Side-chain changes in a nanobody designed against Gar1

The target was the H/ACA RNA-protein complex protein Gar1 from a Thermoproteota archaeon: MKLIGVVSHISKSKKIIVKAENIPKLNSETFTEEKEPIGIVIDIMGPVNNPYISIKPFIKENLERFLNKKVYVK

The starting nanobody was: QVQLQESGGGLVQPGGSLRLSCAASGSGGDFIYQGWYRQAPGKQRELVAAIFYGGFTTYADSVKGRFTISRDNAKNTVYLQMNSLKPEDTAVYYCTAFDASEFKLYWGQGTQVTVSS

Predicted starting complex, target first:
């Protein structure tokens, strides 16, 4: 699995926001380092030199458990 | 709507085996993944295993090598073969399925697994 970044925060609309290290394809499935499914990449945002990835989570409860976790695609 | 029906839980001695089943019914059917989570008393719900549409599987480190997730597409059923069971595996096990067309996660009602001498 390839690292795409680290979870920065949870948005007001309950999206998981990742500070990007590598830009994934839209609609990619995402995973924690522990291989738990997180959600689907729905947007790439922010300035060219500081991009962020927006993930729509599969499970909407307790999203704070993802804060500061590394995020991967397969 | 998708309905998930779990079976196969119960009481087993340490070192024993159980096979959990999760039958899916309804008009869904394009699942991105199906899987199993578990929750022990006083703990957060945690991933056990998942199987994705293309056959990719993932396992929690605590069950790797002991548990196997599989799918029978003809029966629309996902299985969890649980071998070498430990007291630490005692939990309620929940089946899940994620429907891509609705972007919706379905949960089963849970089945109790108790590993005790």
């Amino acid at each position: 699995m390839k690292l795409i970044g680290v979870v920065s925060h949870i948005s007001k609309s309950k999206k998981i926001i990742v500070k990007a290290e590598n830009i994934p394809k839209l609609n990619s499935e995402t995973f924690t380092e522990e291989k738990e499914p997180i959600g689907i990449v729905i947007d790439i945002m922010g300035p060219v030199n500081n991009p962020y990835i927006s993930i729509k989570p599969f499970i909407k409860e307790n999203l704070e458990r993802f804060l500061n976790k590394k995020v991967y695609v397969k | 709507q998708v309905q998930l029906q779990e079976s196969g839980g119960g009481l087993v001695q340490p070192g024993g085996s159980l096979r959990l089943s999760c039958a899916a019914s309804g008009s869904g059917g394009d699942f991105i993944y199906q899987g199993w989570y578990r929750q022990a008393p006083g703990k957060q719900r945690e991933l056990v295993a998942a199987i994705f549409y293309g056959g990719f599987t993932t396992y929690a480190d605590s069950v790797k090598g002991r548990f196997t997730i599989s799918r029978d597409n003809a029966k629309n059923t996902v299985y969890l073969q649980m071998n070498s069971l430990k007291p630490e595996d005692t939990a309620v096990y929940y089946c899940t399925a994620f429907d891509a067309s609705e972007f919706k996660l379905y949960w089963g009602q849970g089945t109790q697994v108790t590993v005790s001498s």

The site on Gar1 combined strand residues Glu29, Phe31, Ile40, Lys56 and Pro57 with loop residues including Lys35, Glu36, Pro37, Phe58 and Ile59, placing nonpolar surfaces among charged ones. Residues are numbered sequentially along each chain, not by an antibody scheme. All structures and binding effects were model predictions, and experiments might show something different.

1. The Phe103Trp change in CDR3 greatly increased predicted affinity, and this mutant became the working design. Phenylalanine had rested against Gar1 Ile40 and Lys56. Tryptophan kept those contacts, reached target Phe58 and formed a hydrogen bond to the backbone of Pro57. Its larger ring and indole NH, a donor that phenylalanine lacks, probably explained the gain. Elsewhere, binder Leu47 and Phe56 gained contacts, while Tyr37 and Trp107 lost touch with target Ile59.

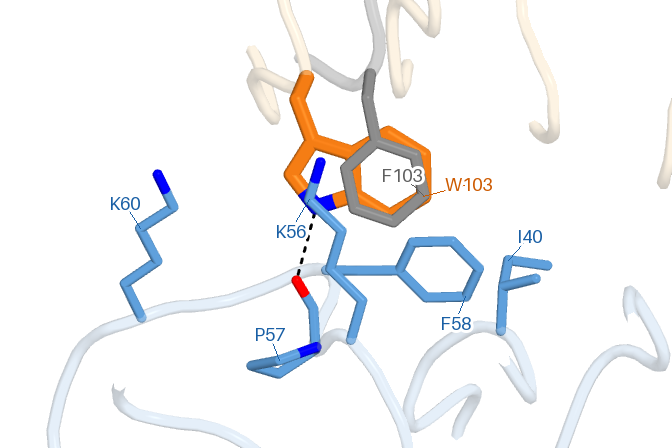
Phe103Trp near Gar1 Ile40, Lys56, Pro57 and Phe58, with the old side chain gray, the new one orange and target residues blue. Here and below, any dashes link polar atoms that lie close in one sampled model; the text counts only contacts that most of the models share.

2. Phe52Val and Phe56Asp, both in CDR2, were together predicted to weaken binding severely and were discarded. Phe52 had covered Gar1 Glu29, Phe31 and Pro37, and Phe56 had met Gar1 Met1, Phe31 and Lys74. The mutant could not be placed reliably on the target. Loss of aromatic cover over target Phe31 was a plausible cause, although the two effects could not be separated.

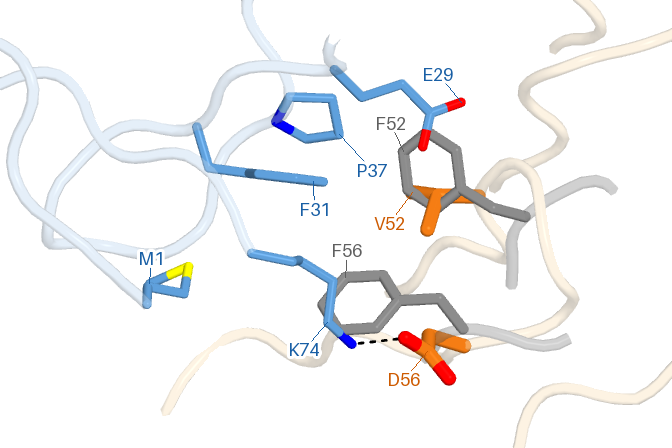
Phe52Val and Phe56Asp with Gar1 Met1, Glu29, Phe31, Pro37 and Lys74.

3. With Ile32Val in CDR1 and Phe98Leu in CDR3, predicted affinity was much lower, and neither change was kept. Both original residues lay against Gar1 Phe58 in the working design. Shrinking them together may have left that ring poorly enclosed, but no dependable model of the complex emerged to confirm this.

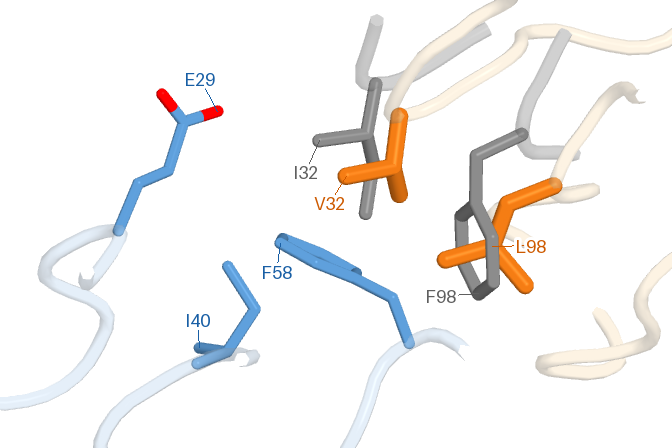
Ile32Val and Phe98Leu with Gar1 Glu29, Ile40 and Phe58.

4. Ile32Tyr was predicted to strengthen binding and entered the working design. Tyrosine preserved the contact with Gar1 Phe58, extended to Ile40 and Glu29, and formed a hydrogen bond with Glu29. It appeared to suit this mixed patch by offering a ring to the nonpolar residues and a hydroxyl to the carboxylate.

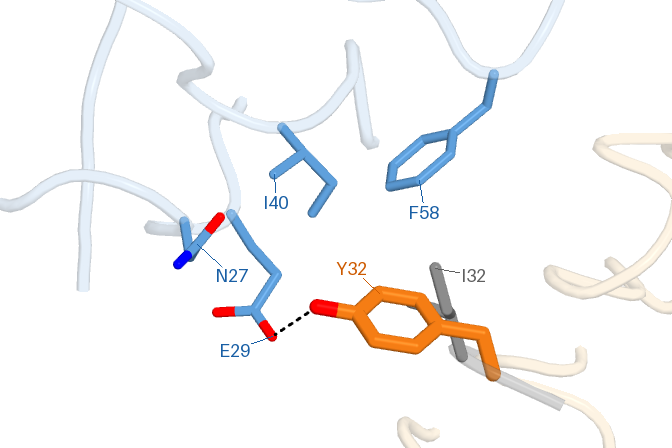
Ile32Tyr beside Gar1 Glu29, Ile40 and Phe58.

5. On introducing Phe52Ser, predicted affinity decreased sharply, so phenylalanine stayed. The mutant's binding position was uncertain, but a small polar serine could hardly replace a ring spanning Gar1 Glu29, Phe31 and Pro37. This single change showed that the prediction depended on binder Phe52 even with Phe56 intact.

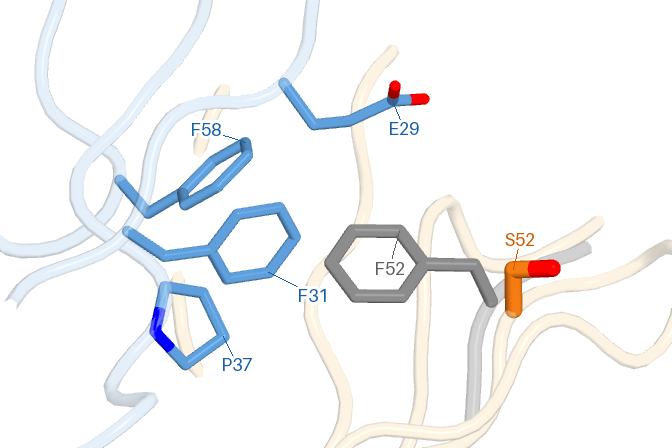
Phe52Ser overlaid on the earlier design's pose, with Gar1 Glu29, Phe31 and Pro37.

6. Tyr32Asp was predicted to diminish binding greatly and was rejected. No reliable arrangement of the complex was found. Aspartate removed the ring that had met Gar1 Ile40 and Phe58, and it would probably repel Glu29, the tyrosine's hydrogen-bond partner on the target.

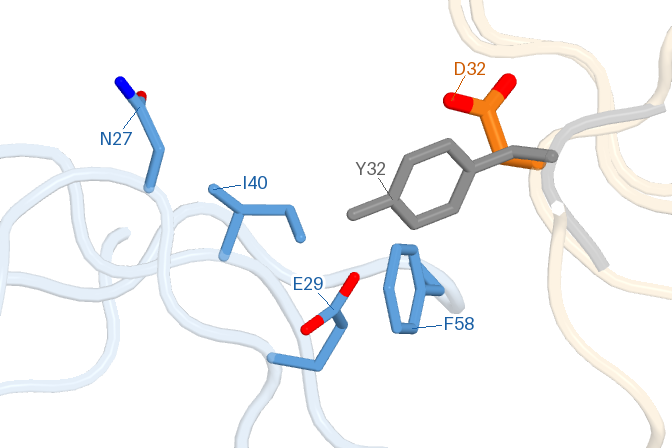
Tyr32Asp overlaid on the earlier design's pose, with Gar1 Glu29, Ile40 and Phe58.

7. Tyr33Phe in CDR1 and Asp99Asn in CDR3 left predicted affinity essentially unchanged and were not adopted. Phenylalanine lay against Gar1 Pro37 and Phe58 just as tyrosine had, suggesting that the hydroxyl was dispensable here. Binder residue 99 made no lasting target contact in either form. Binder Trp103 gained packing against target Pro57 without evident benefit.

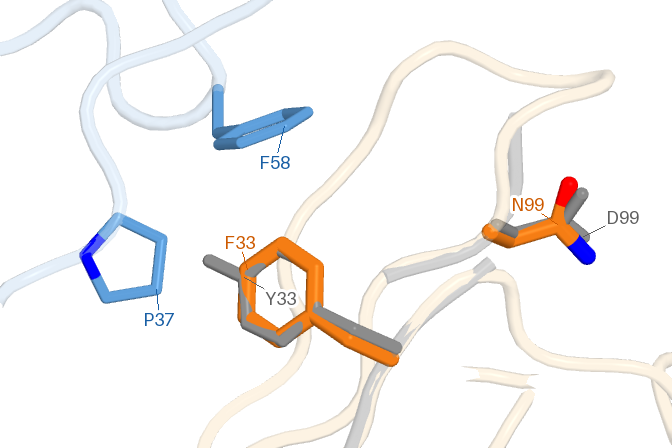
Tyr33Phe and Asp99Asn with Gar1 Pro37 and Phe58.

8. The mutant carrying Phe52His and Trp103Glu had far lower predicted affinity and was set aside. Its placement on Gar1 was unresolved. Histidine offered a smaller, more polar ring to target Phe31 and Pro37, while glutamate lacked both the broad surface of tryptophan and its donor for the target Pro57 backbone. Either loss could have contributed.

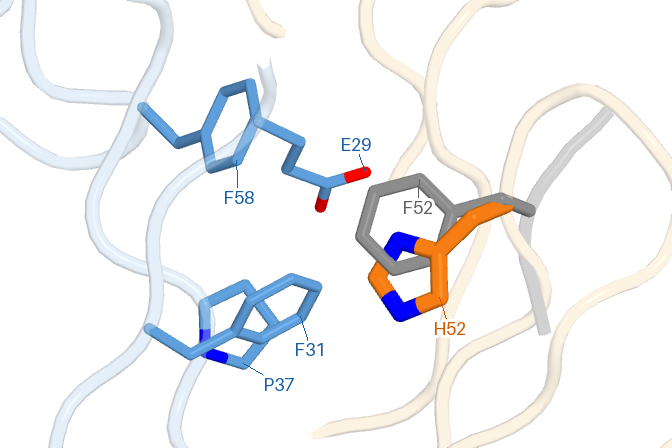
Phe52His beside Gar1 Glu29, Phe31 and Pro37.

9. Trp103Asp alone was predicted to weaken binding markedly, and tryptophan was retained. Aspartate formed salt bridges with Gar1 Lys56 and Lys60 but gave up Ile40, Phe58 and the hydrogen bond to Pro57. Binder Arg45 also came close to the like-charged target Arg65. Salt bridges carry a cost in displaced water, and these apparently could not compensate for the lost indole.

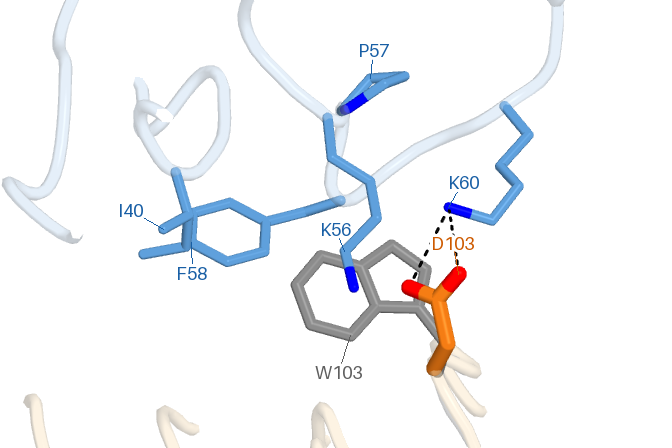
Trp103Asp with Gar1 Ile40, Lys56, Pro57, Phe58 and Lys60.

10. Combining Phe56Asp, Phe98Leu and Trp103Tyr decreased predicted affinity steeply, leaving the working design as it was. The original rings had engaged the Gar1 surfaces around Phe31, Phe58 and Pro57, respectively. Each was removed or reduced, which probably cost packing, but the complex could not be modelled with confidence and no single change could be blamed.

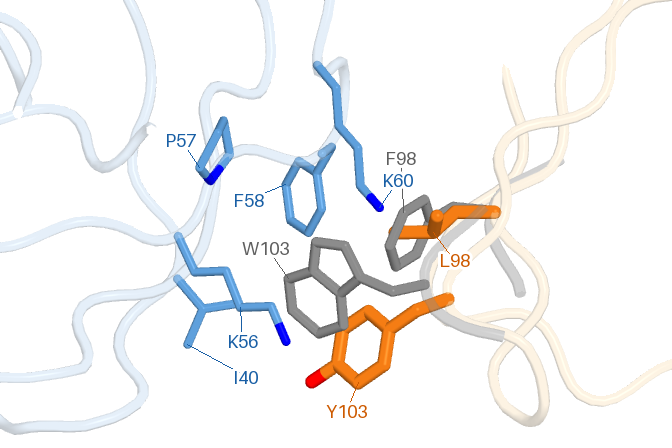
Trp103Tyr and Phe98Leu overlaid on the earlier design's pose, with Gar1 Ile40, Lys56, Pro57 and Phe58.

11. Tyr33Phe paired with Ala100Arg in CDR3 was predicted to boost binding, and both joined the working design. Phe33 maintained the contacts with Gar1 Pro37 and Phe58. Arginine grazed target Asn27, where alanine had made no lasting contact, and binder Trp103 lost its contact with target Phe58. The neutral result of mutant 7 pointed toward arginine as the contributor, but the changes were not separated and the contacts explained little of the gain.

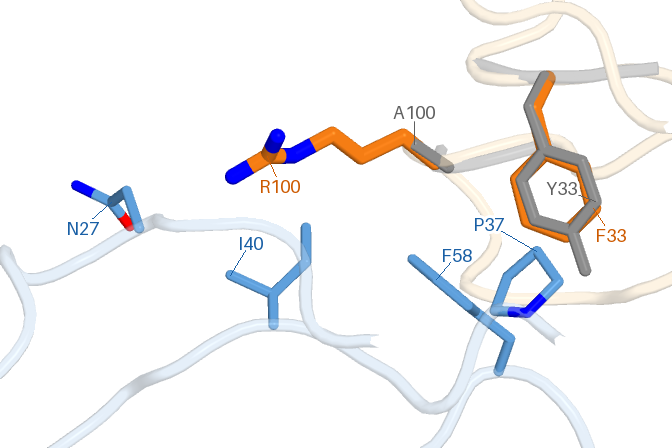
Tyr33Phe and Ala100Arg with Gar1 Asn27, Pro37 and Phe58.

12. After Arg100His, predicted affinity was lower, so arginine remained. Histidine lost the faint contact with Gar1 Asn27, although binder Trp103 gained packing against target Pro57 and Phe58. Arginine's reach or positive charge may have helped, but so slight a contact did not establish a mechanism.

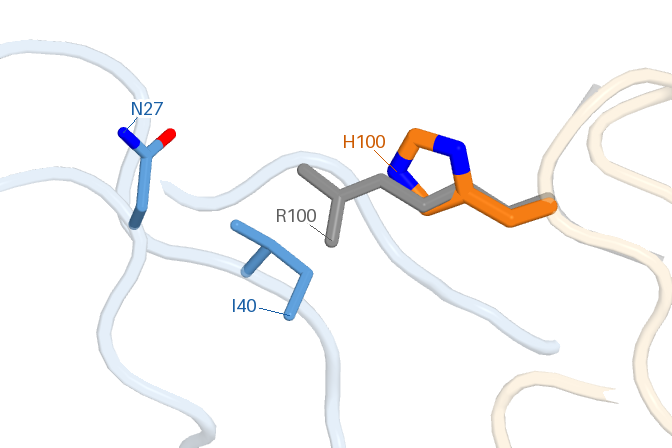
Arg100His near Gar1 Asn27 and Ile40.

13. Tyr32Ile with Phe52Thr was predicted to diminish binding severely and was dropped. The mutant had no well-defined position on the target. Isoleucine could not supply the hydrogen bond to Gar1 Glu29, and threonine lacked the ring that had covered target Phe31 and Pro37. Mutants 4 and 5 suggested that both changes carried a cost.

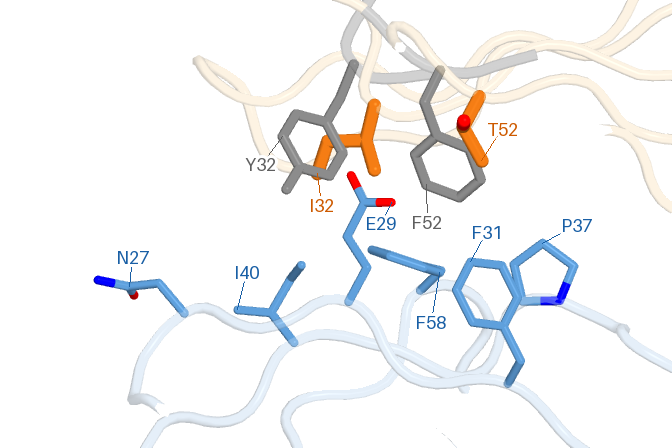
Tyr32Ile and Phe52Thr with Gar1 Glu29, Phe31, Pro37 and Phe58.

14. For Tyr32Asp plus Arg100Ser, predicted affinity was far lower, and neither was carried forward. No trustworthy bound structure was obtained. The pair removed the tyrosine that spanned Gar1 Glu29, Ile40 and Phe58, along with the arginine near target Asn27. Tyr32Asp had already caused a large decrease alone, so the role of serine remained unknown.

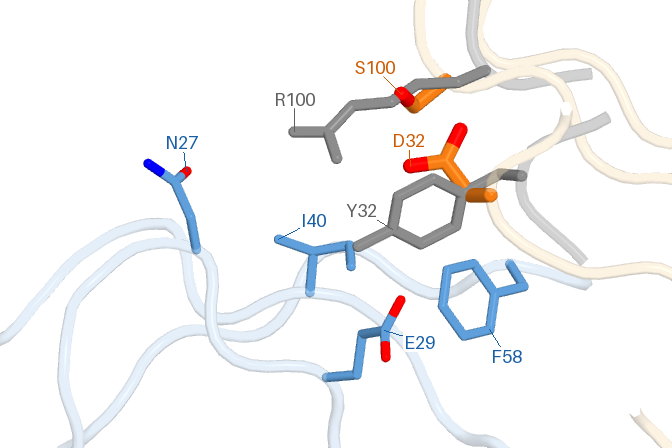
Tyr32Asp and Arg100Ser with Gar1 Asn27, Glu29, Ile40 and Phe58.

15. Thr58Arg in CDR2 decreased predicted affinity and was not kept. Threonine had touched Gar1 Phe31 and formed a hydrogen bond to the backbone of Lys35. Arginine lay against both target residues but lost that bond. The short hydroxyl-bearing side chain seemed the better fit, and a positive charge beside a lysine may have added a penalty.

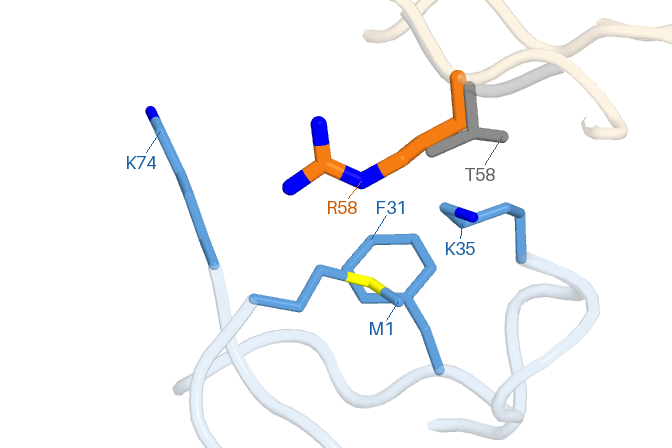
Thr58Arg beside Gar1 Phe31 and Lys35.

16. Gln34Met, Tyr53Asn and Leu105Ala, one in each CDR, were jointly predicted to strengthen binding, and all entered the working design. Binder residues 34 and 53 had no persistent target contact before or after. Leu105 had rested on Gar1 Ile59, whereas alanine only brushed Phe58 and Ile59. Meanwhile, binder Trp103 regained target Phe58, and binder Trp107 regained target Ile59. The tryptophans may have settled more favorably, but the gain could not be assigned to one change.

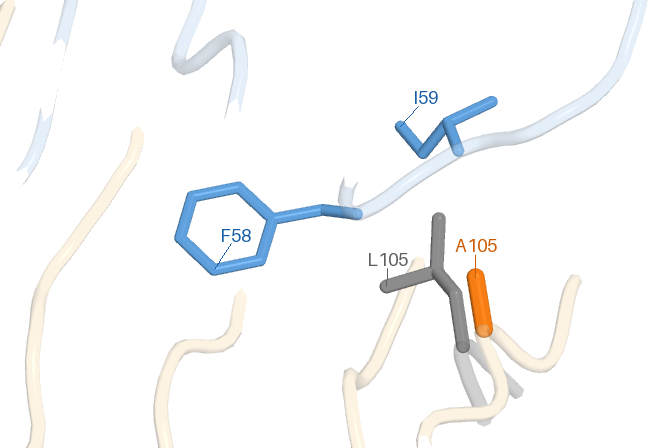
Leu105Ala near Gar1 Phe58 and Ile59.

17. With Ala105Ile, predicted affinity stayed about the same, and the working design kept alanine. Isoleucine replaced alanine's glancing contacts with fuller packing against Gar1 Ile59. This position therefore seemed to tolerate both small and larger aliphatic residues, which argued against reduced bulk as the sole explanation for mutant 16.

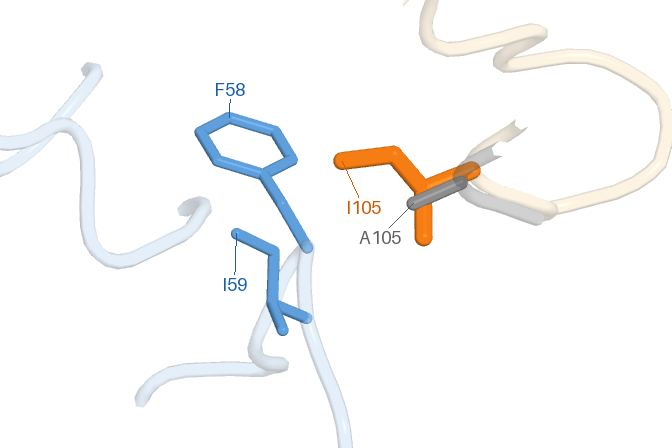
Ala105Ile near Gar1 Phe58 and Ile59.

18. Tyr32Phe, Thr58Val and Phe98His together were predicted to weaken binding greatly and were rejected. Phe32 kept Gar1 Phe58 but lost Glu29 and Ile40. Val58 lost target Phe31 and the bond to the Lys35 backbone, only skimming Glu36 and Arg65, while His98 no longer held target Phe58. Removing the hydrogen-bonding hydroxyls along with a nonpolar ring probably loosened several parts of the interface at once.

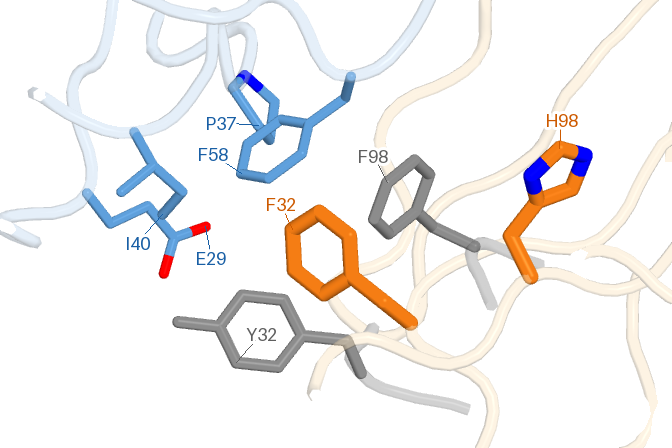
Tyr32Phe and Phe98His with Gar1 Glu29, Pro37, Ile40 and Phe58.

The best design was mutant 16, which carried Ile32Tyr, Tyr33Phe, Gln34Met, Tyr53Asn, Ala100Arg, Phe103Trp and Leu105Ala. Its predicted affinity was far higher than that of the starting nanobody, and its interface was modelled with confidence.

Its sequence was: QVQLQESGGGLVQPGGSLRLSCAASGSGGDFYFMGWYRQAPGKQRELVAAIFNGGFTTYADSVKGRFTISRDNAKNTVYLQMNSLKPEDTAVYYCTAFDRSEWKAYWGQGTQVTVSS

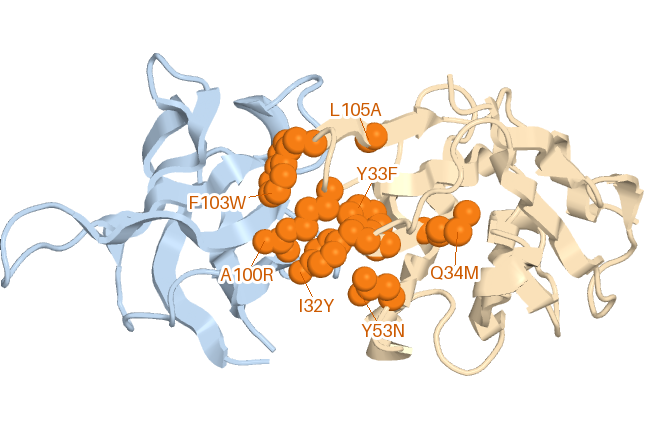
The final complex, with Gar1 pale blue, the nanobody pale orange and side chains that differ from the start as orange spheres.

Overall, the predictions favored aromatic cover over the nonpolar residues of Gar1, secured by well-placed hydrogen bonds. Single changes supported binder Trp103 against target Ile40, Lys56, Phe58 and the Pro57 backbone; Tyr32 across target Glu29, Ile40 and Phe58; Phe52 over target Phe31 and Pro37; and Thr58 at the target Lys35 backbone. Binder Phe56 and Phe98 also appeared worth keeping, although they were changed only in combinations. In the binder framework, Tyr37, Leu47 and Trp107 completed the modelled interface, along with a salt bridge from Asp61 to target Lys35, but none was varied.

Binder position 33 accepted tyrosine or phenylalanine, position 105 accepted alanine or isoleucine, and position 100 favored arginine over histidine. The predictions disfavored small or polar replacements for Phe52, arginine at binder position 58, and acidic residues at positions 32 and 103, even where the acid could pair with target lysines.